# Varying a nanobody against a carboxypeptidase-like protein

The target is a carboxypeptidase-like protein from Flavobacteriaceae.

Target sequence: MCVMRFFIITFFFFISLQNFGQSFKMSSLIDDYNRNGEIEGVVFDGENESEPLIFAEVFVKETNMAVVTEIDGSFKLSLKPGKYSLLFSFIGYKSIEIKNIEVSSSSTIKLNQVLNALKIETSISEINTILKAK

Starting nanobody: QLQLVETGGGLVKPGGSLRLSCVVSGFDVRYRSMAWVRQAPGKELEWVSSILAAAGITYYEDSVKGRFTISTDNAKNTLYLQMSSLKPEDTAVYYCARPNGWYSDGTPYHWGQGTQVTVSS

The predicted pose of the binder on its target:
Amino acid sequence: MCVMRFFIITFFFFISLQNFGQSFKMSSLIDDYNRNGEIEGVVFDGENESEPLIFAEVFVKETNMAVVTEIDGSFKLSLKPGKYSLLFSFIGYKSIEIKNIEVSSSSTIKLNQVLNALKIETSISEINTILKAK
Amino acid sequence: QLQLVETGGGLVKPGGSLRLSCVVSGFDVRYRSMAWVRQAPGKELEWVSSILAAAGITYYEDSVKGRFTISTDNAKNTLYLQMSSLKPEDTAVYYCARPNGWYSDGTPYHWGQGTQVTVSS
Repeated sequence: MCVMRFFIITFFFFISLQNFGQSFKMSSLIDDYNRNGEIEGVVFDGENESEPLIFAEVFVKETNMAVVTEIDGSFKLSLKPGKYSLLFSFIGYKSIEIKNIEVSSSSTIKLNQVLNALKIETSISEINTILKAK
Repeated sequence: QLQLVETGGGLVKPGGSLRLSCVVSGFDVRYRSMAWVRQAPGKELEWVSSILAAAGITYYEDSVKGRFTISTDNAKNTLYLQMSSLKPEDTAVYYCARPNGWYSDGTPYHWGQGTQVTVSS
């Protein structure tokens, strides 16, 4: 670090706004913060009259990453501006995909979902049969 | 190709311990939720535990809290279930599961072949 003066450290971590090692990082963080939008909401268990559905997966197709719902069923995503598809899923429940979600800089989209269990005849063992047919 | 292979089952006496392993290929276990589920003879499939390793979040079904521990070894792309204080009621085939990818026809979790756990005196 002591040899990491802004001019010298620009060669060492030039991406960190070099000449401003700390300022590169700050500038990058500020850009990300100012540009990120948010998607948030609550996932409910359709089998239990609006009880929260804990540990439901909210998968973001474009980033190939997921979050899970908290004890209160809530989730929150911080994403760069763009268009996204979310896949809501929980074991034994029918998945729901929401396409074409446009995230704008510094915006917040509220998006609640209700997931319903597959019918009794479509238990996980029957789900295996369906998957094999594909 | 996505593949989930469970191992580590066996016969154990009540109060004993087992460690189940699930070797995963085709995706990174850090970034998707993973679950252990089980099916006892003649019963419906039952959720046991879930983890999202990237977030450090775990959940357990009430009957296994304090006795079972879910974890991952991200370097080996492997999911574990450490089971202790085993009871006869824990006898089941245990499956490692993960939510399916993108699907419009409502197909649910993808899972392995299962490993038998038998708790008997």

All structures and binding outcomes here are computed predictions, not measurements.

## R to F at position 32, W to A at 102, T to P at 107

Do these changes improve predicted binding?

Result: No, they make it far worse.

In the starting nanobody, our first parent, CDR1's R32 forms a salt bridge with target E57. In CDR3, W102 lies against a patch including target F59, K61 and L87, while T107 meets target I130. The variant has no reliable pose, so the contacts cannot single out a cause.

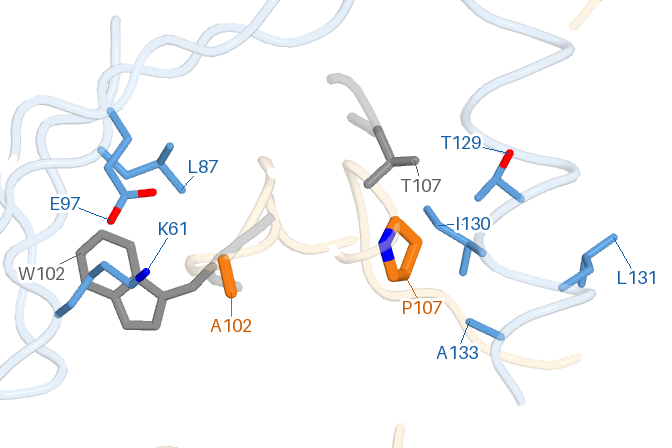
W to A at 102 and T to P at 107 near target K61, L87 and I130, with old side chains gray, new ones orange and target residues blue. These views use one predicted model apiece and draw its polar contacts as dashes; the text counts only contacts that most of the models share.

## L to F at position 52, Y to L at 103, P to Y at 108

True or false: these changes cost predicted binding.

Result: False; predicted binding improves, and this variant becomes the parent.

In CDR2, F52 keeps leucine's contacts with target V67 and V68 and adds F55 and A66, plausibly covering this hydrophobic patch better. In CDR3, Y108 keeps target L118 and trades I127 for K94 and S95, while neither residue at 103 makes steady contact. The pose also shifts, and no change can take sole credit.

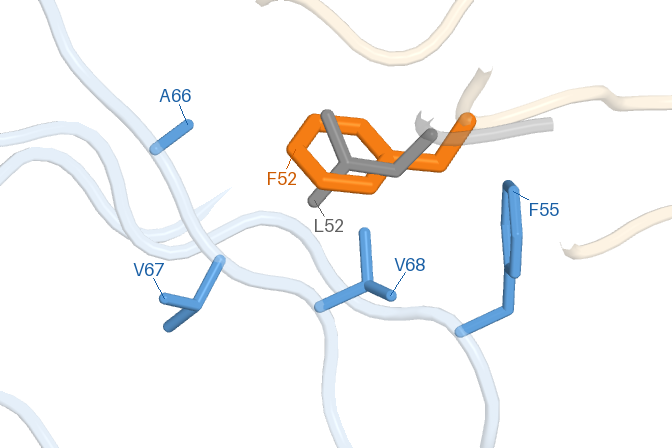
L to F at 52, beside target F55, A66, V67 and V68.

## P to G at position 99, N to W at 100, T to N at 107

Is this variant predicted to strengthen or weaken binding?

Result: It is predicted to weaken it greatly.

In the parent's CDR3, P99 rests against target E57 and S89, N100 grazes target L87, and T107 meets target T129. Glycine may loosen the loop and tryptophan may crowd it, but the variant's placement is too uncertain to tell.

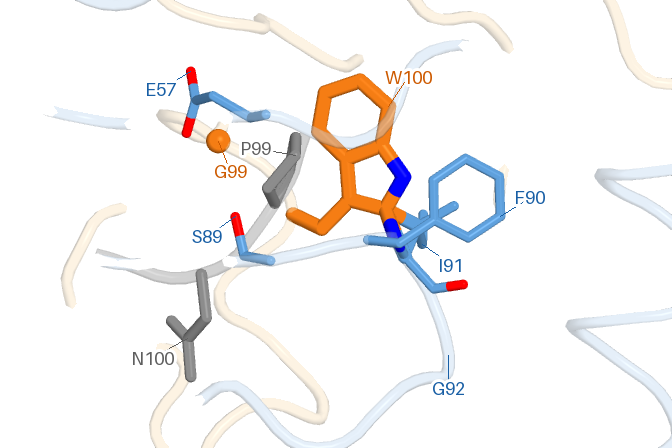
P to G at 99 and N to W at 100, near target E57 and S89.

## I to W at position 57, P to T at 99

Does this pair improve predicted binding?

Result: No, it makes it much worse.

The parent's I57, in CDR2, touches target F55. Extra bulk there, or losing the binder's rigid P99, could explain why no convincing complex emerges.

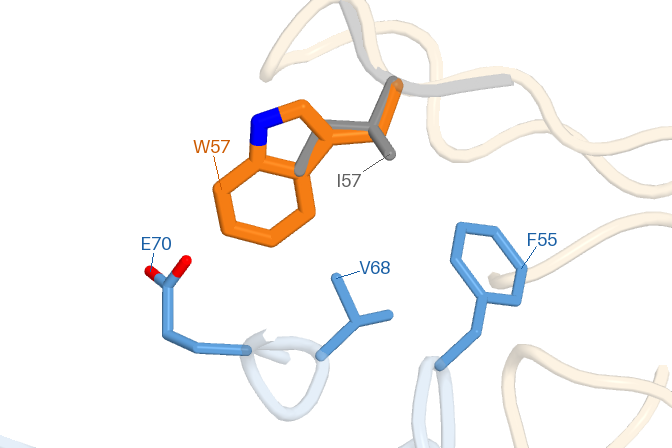
I to W at 57, overlaid on the parent's pose near target F55 and V68.

## R to K at position 32, S to G at 33

True or false: these CDR1 changes reduce predicted binding.

Result: True, and sharply.

The parent grips target E57 through R32's salt bridge and S33's side-chain and backbone hydrogen bonds. Lysine keeps the charge but alters its geometry, and glycine removes the hydroxyl. Either might account for the lack of a dependable pose.

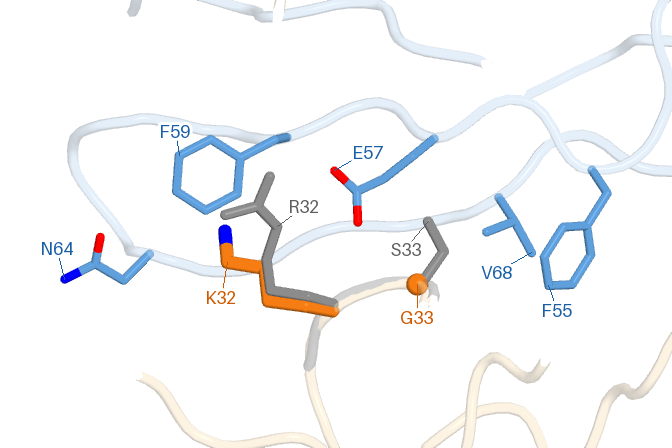
R to K at 32 and S to G at 33, overlaid on the parent's pose near target E57 and F59.

## R to L at position 32, Y to F at 109

Should we expect stronger or weaker binding?

Result: Far weaker binding is predicted.

Leucine cannot form a salt bridge with target E57. In CDR3, phenylalanine lacks the hydroxyl with which Y109 can hydrogen-bond to the target backbone at F90 and I91. Both losses may matter, though the variant's pose is unresolved.

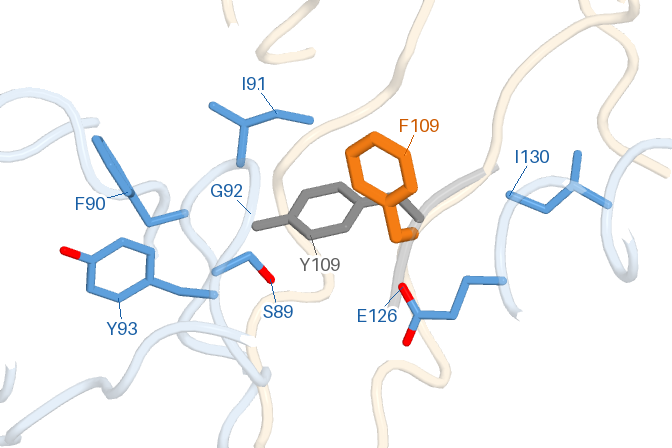
Y to F at 109, overlaid on the parent's pose near target F90 and I91.

## R to V at position 32

Does this change alone improve predicted binding?

Result: No, it makes it far worse.

The parent's R32 lies along target F59 and pairs with E57. Short, uncharged valine yields no reliable pose, suggesting that this site needs arginine's reach, charge or both.

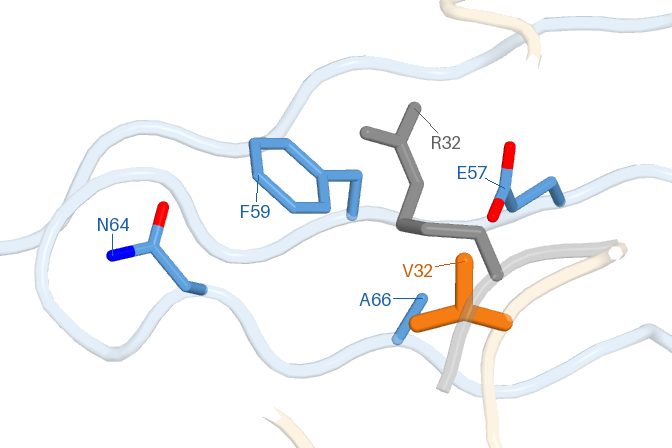
R to V at 32, near target E57 and F59.

## Y to L at position 109

True or false: this change costs predicted binding.

Result: True, the loss is large.

The binder's Y109 sits against target F90 and I91 and bonds to their backbone. Leucine offers neither ring nor hydroxyl and leaves the docking uncertain, so hydrophobicity alone seems insufficient.

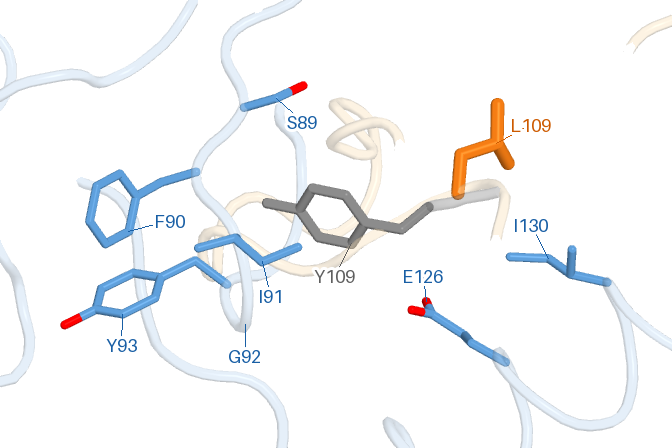
Y to L at 109, overlaid on the parent's pose near target F90 and I91.

## P to L at position 99

Is this variant predicted to strengthen or weaken binding?

Result: It is predicted to weaken it severely.

Like the glycine and threonine variants, this one lacks a trustworthy pose. Proline's compact ring may shape CDR3 to fit against target E57 and S89.

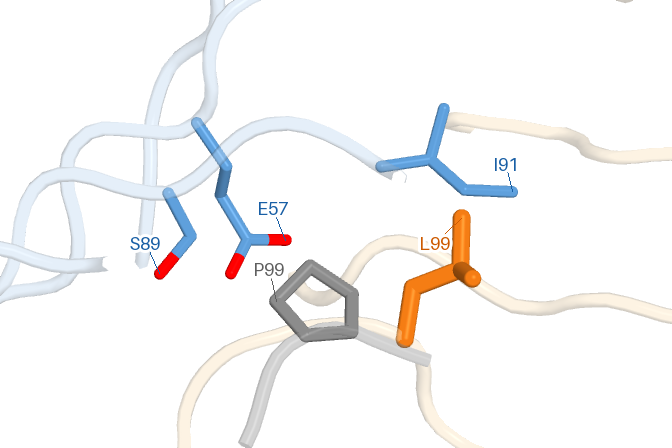
P to L at 99, near target E57, S89 and I91.

## F to S at position 52, N to P at 100

Do these changes improve predicted binding?

Result: No, it falls steeply.

Small, polar serine probably cannot replace the binder's F52 against target F55 and V68, while proline may distort CDR3. Without a settled pose, their effects remain entangled.

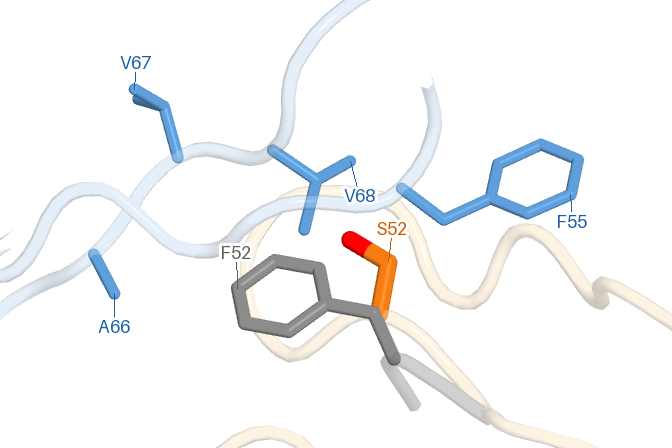
F to S at 52, near target F55 and V68.

## Y to I at position 59, Y to L at 109

True or false: this pair lowers predicted binding.

Result: True, by a wide margin.

The parent's Y59, in CDR2, contacts target F55, but the variant cannot be placed reliably. Leucine at binder position 109 is damaging alone, so we learn little about isoleucine.

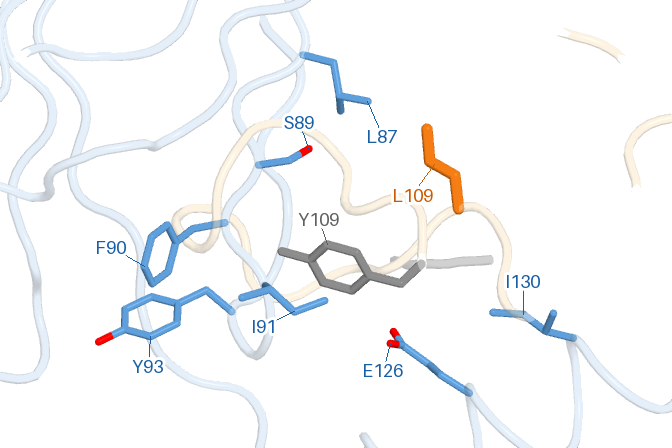
Y to L at 109, overlaid on the parent's pose near target S89, F90 and I91.

## F to R at position 52

Is binding expected to strengthen or weaken?

Result: It is expected to weaken greatly.

No clear pose emerges. Arginine would bring a charge onto the hydrophobic patch that the binder's F52 covers, where burying it is probably costly.

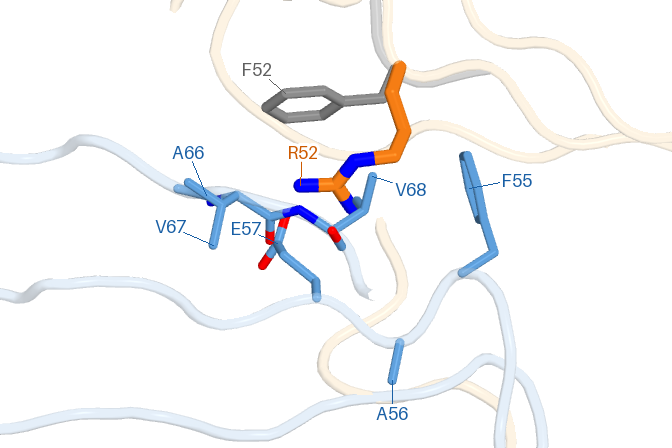
F to R at 52, overlaid on the parent's pose near target F55, A66 and V68.

## Y to L at position 59, G to A at 101

Does this pair improve predicted binding?

Result: Yes, and the variant becomes the parent.

The binder's L59 keeps tyrosine's contact with target F55. In CDR3, A101 reaches target F59, whereas glycine has no steady partner, and Y109 adds target S89. Alanine's methyl may fill a small gap, though neither change is tested alone.

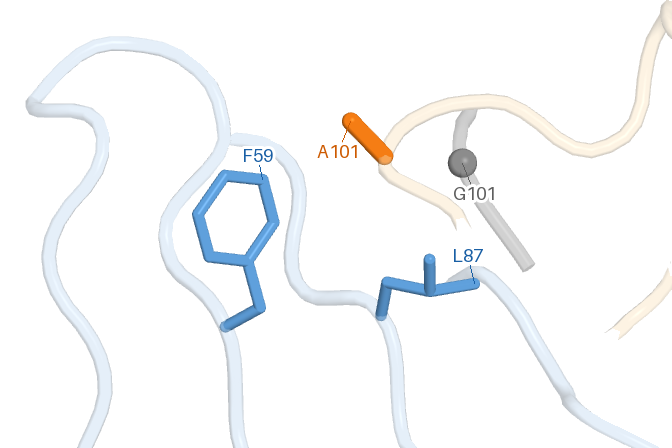
G to A at 101, near target F59 and L87.

## I to W at position 51, F to W at 52

True or false: these CDR2 changes sacrifice predicted binding.

Result: True, much is lost.

The parent's I51 only brushes target F55, while its F52 already spans the hydrophobic patch. Two tryptophans may overcrowd the loop, but there is no credible pose to confirm it.

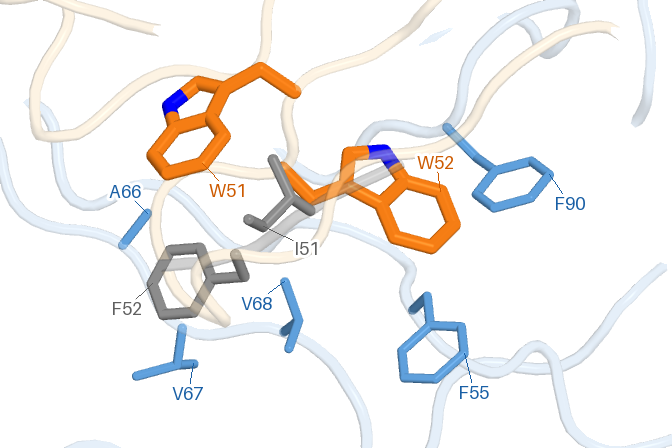
I to W at 51 and F to W at 52, near target F55 and V68.

## F to L at position 52, L to Y at 59, Y to L at 109

Is this variant predicted to strengthen or weaken binding?

Result: It is predicted to weaken it sharply.

Binder positions 52 and 59 revert to their starting residues, and the pose becomes uncertain. Losing Y109's bond to the backbone of target I91 is a likely contributor, since every L109 variant fares badly.

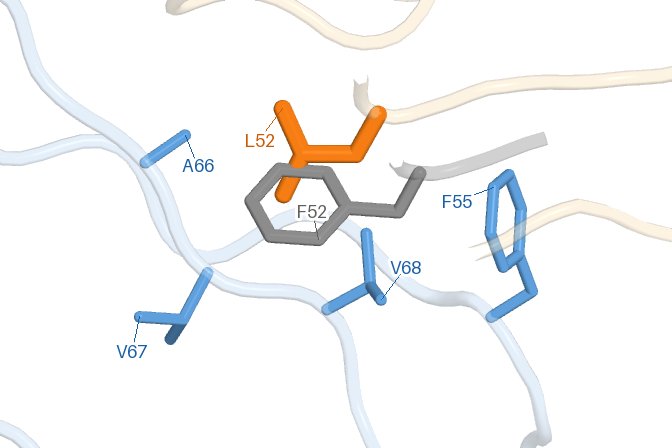
F to L at 52, near target F55, A66, V67 and V68.

## W to A at position 102

Does this change improve predicted binding?

Result: Yes, and it is carried forward.

In this parent, W102 contacts only target K61, and alanine just grazes target K61 and L87. The binder's L103 gains target E97, while R32 loses some packing against target E57 but keeps the salt bridge. Removing bulk may let CDR3 settle better, a benefit unseen in the first variant, which has another parent and additional changes.

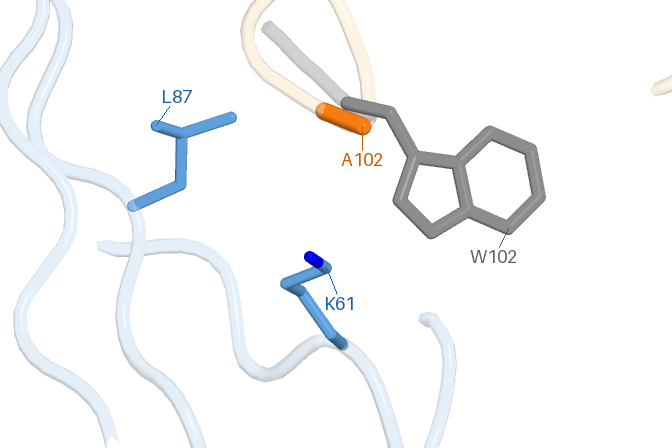
W to A at 102, near target K61 and L87.

## What this target wants

The best design carries F52, L59, A101, A102, L103 and Y108. It is predicted to bind far better than the start, with a confidently modelled interface.

Final sequence: QLQLVETGGGLVKPGGSLRLSCVVSGFDVRYRSMAWVRQAPGKELEWVSSIFAAAGITLYEDSVKGRFTISTDNAKNTLYLQMSSLKPEDTAVYYCARPNAALSDGTYYHWGQGTQVTVSS

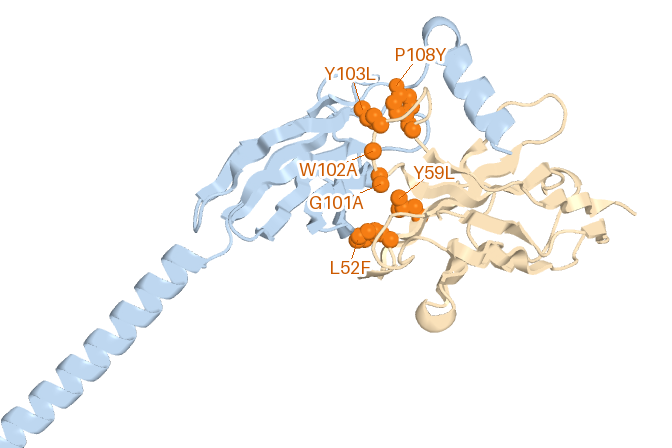
The final complex, with the target pale blue, the binder pale orange and side chains that differ from the start as orange spheres.

The predictions favor a binder with polar anchors: R32 and S33 at target E57, and Y109 at the backbone of target I91. Around these they favor hydrophobic packing, with the binder's F52, I57 and L59 on target F55, and framework V37 and W47 on target I91.

In CDR3, they favor rigid P99 and small A102, alongside A101, L103 and Y108, which are supported only in combinations. They argue against replacing R32, P99 or Y109, putting polar or charged residues at 52, or crowding CDR2 with tryptophan.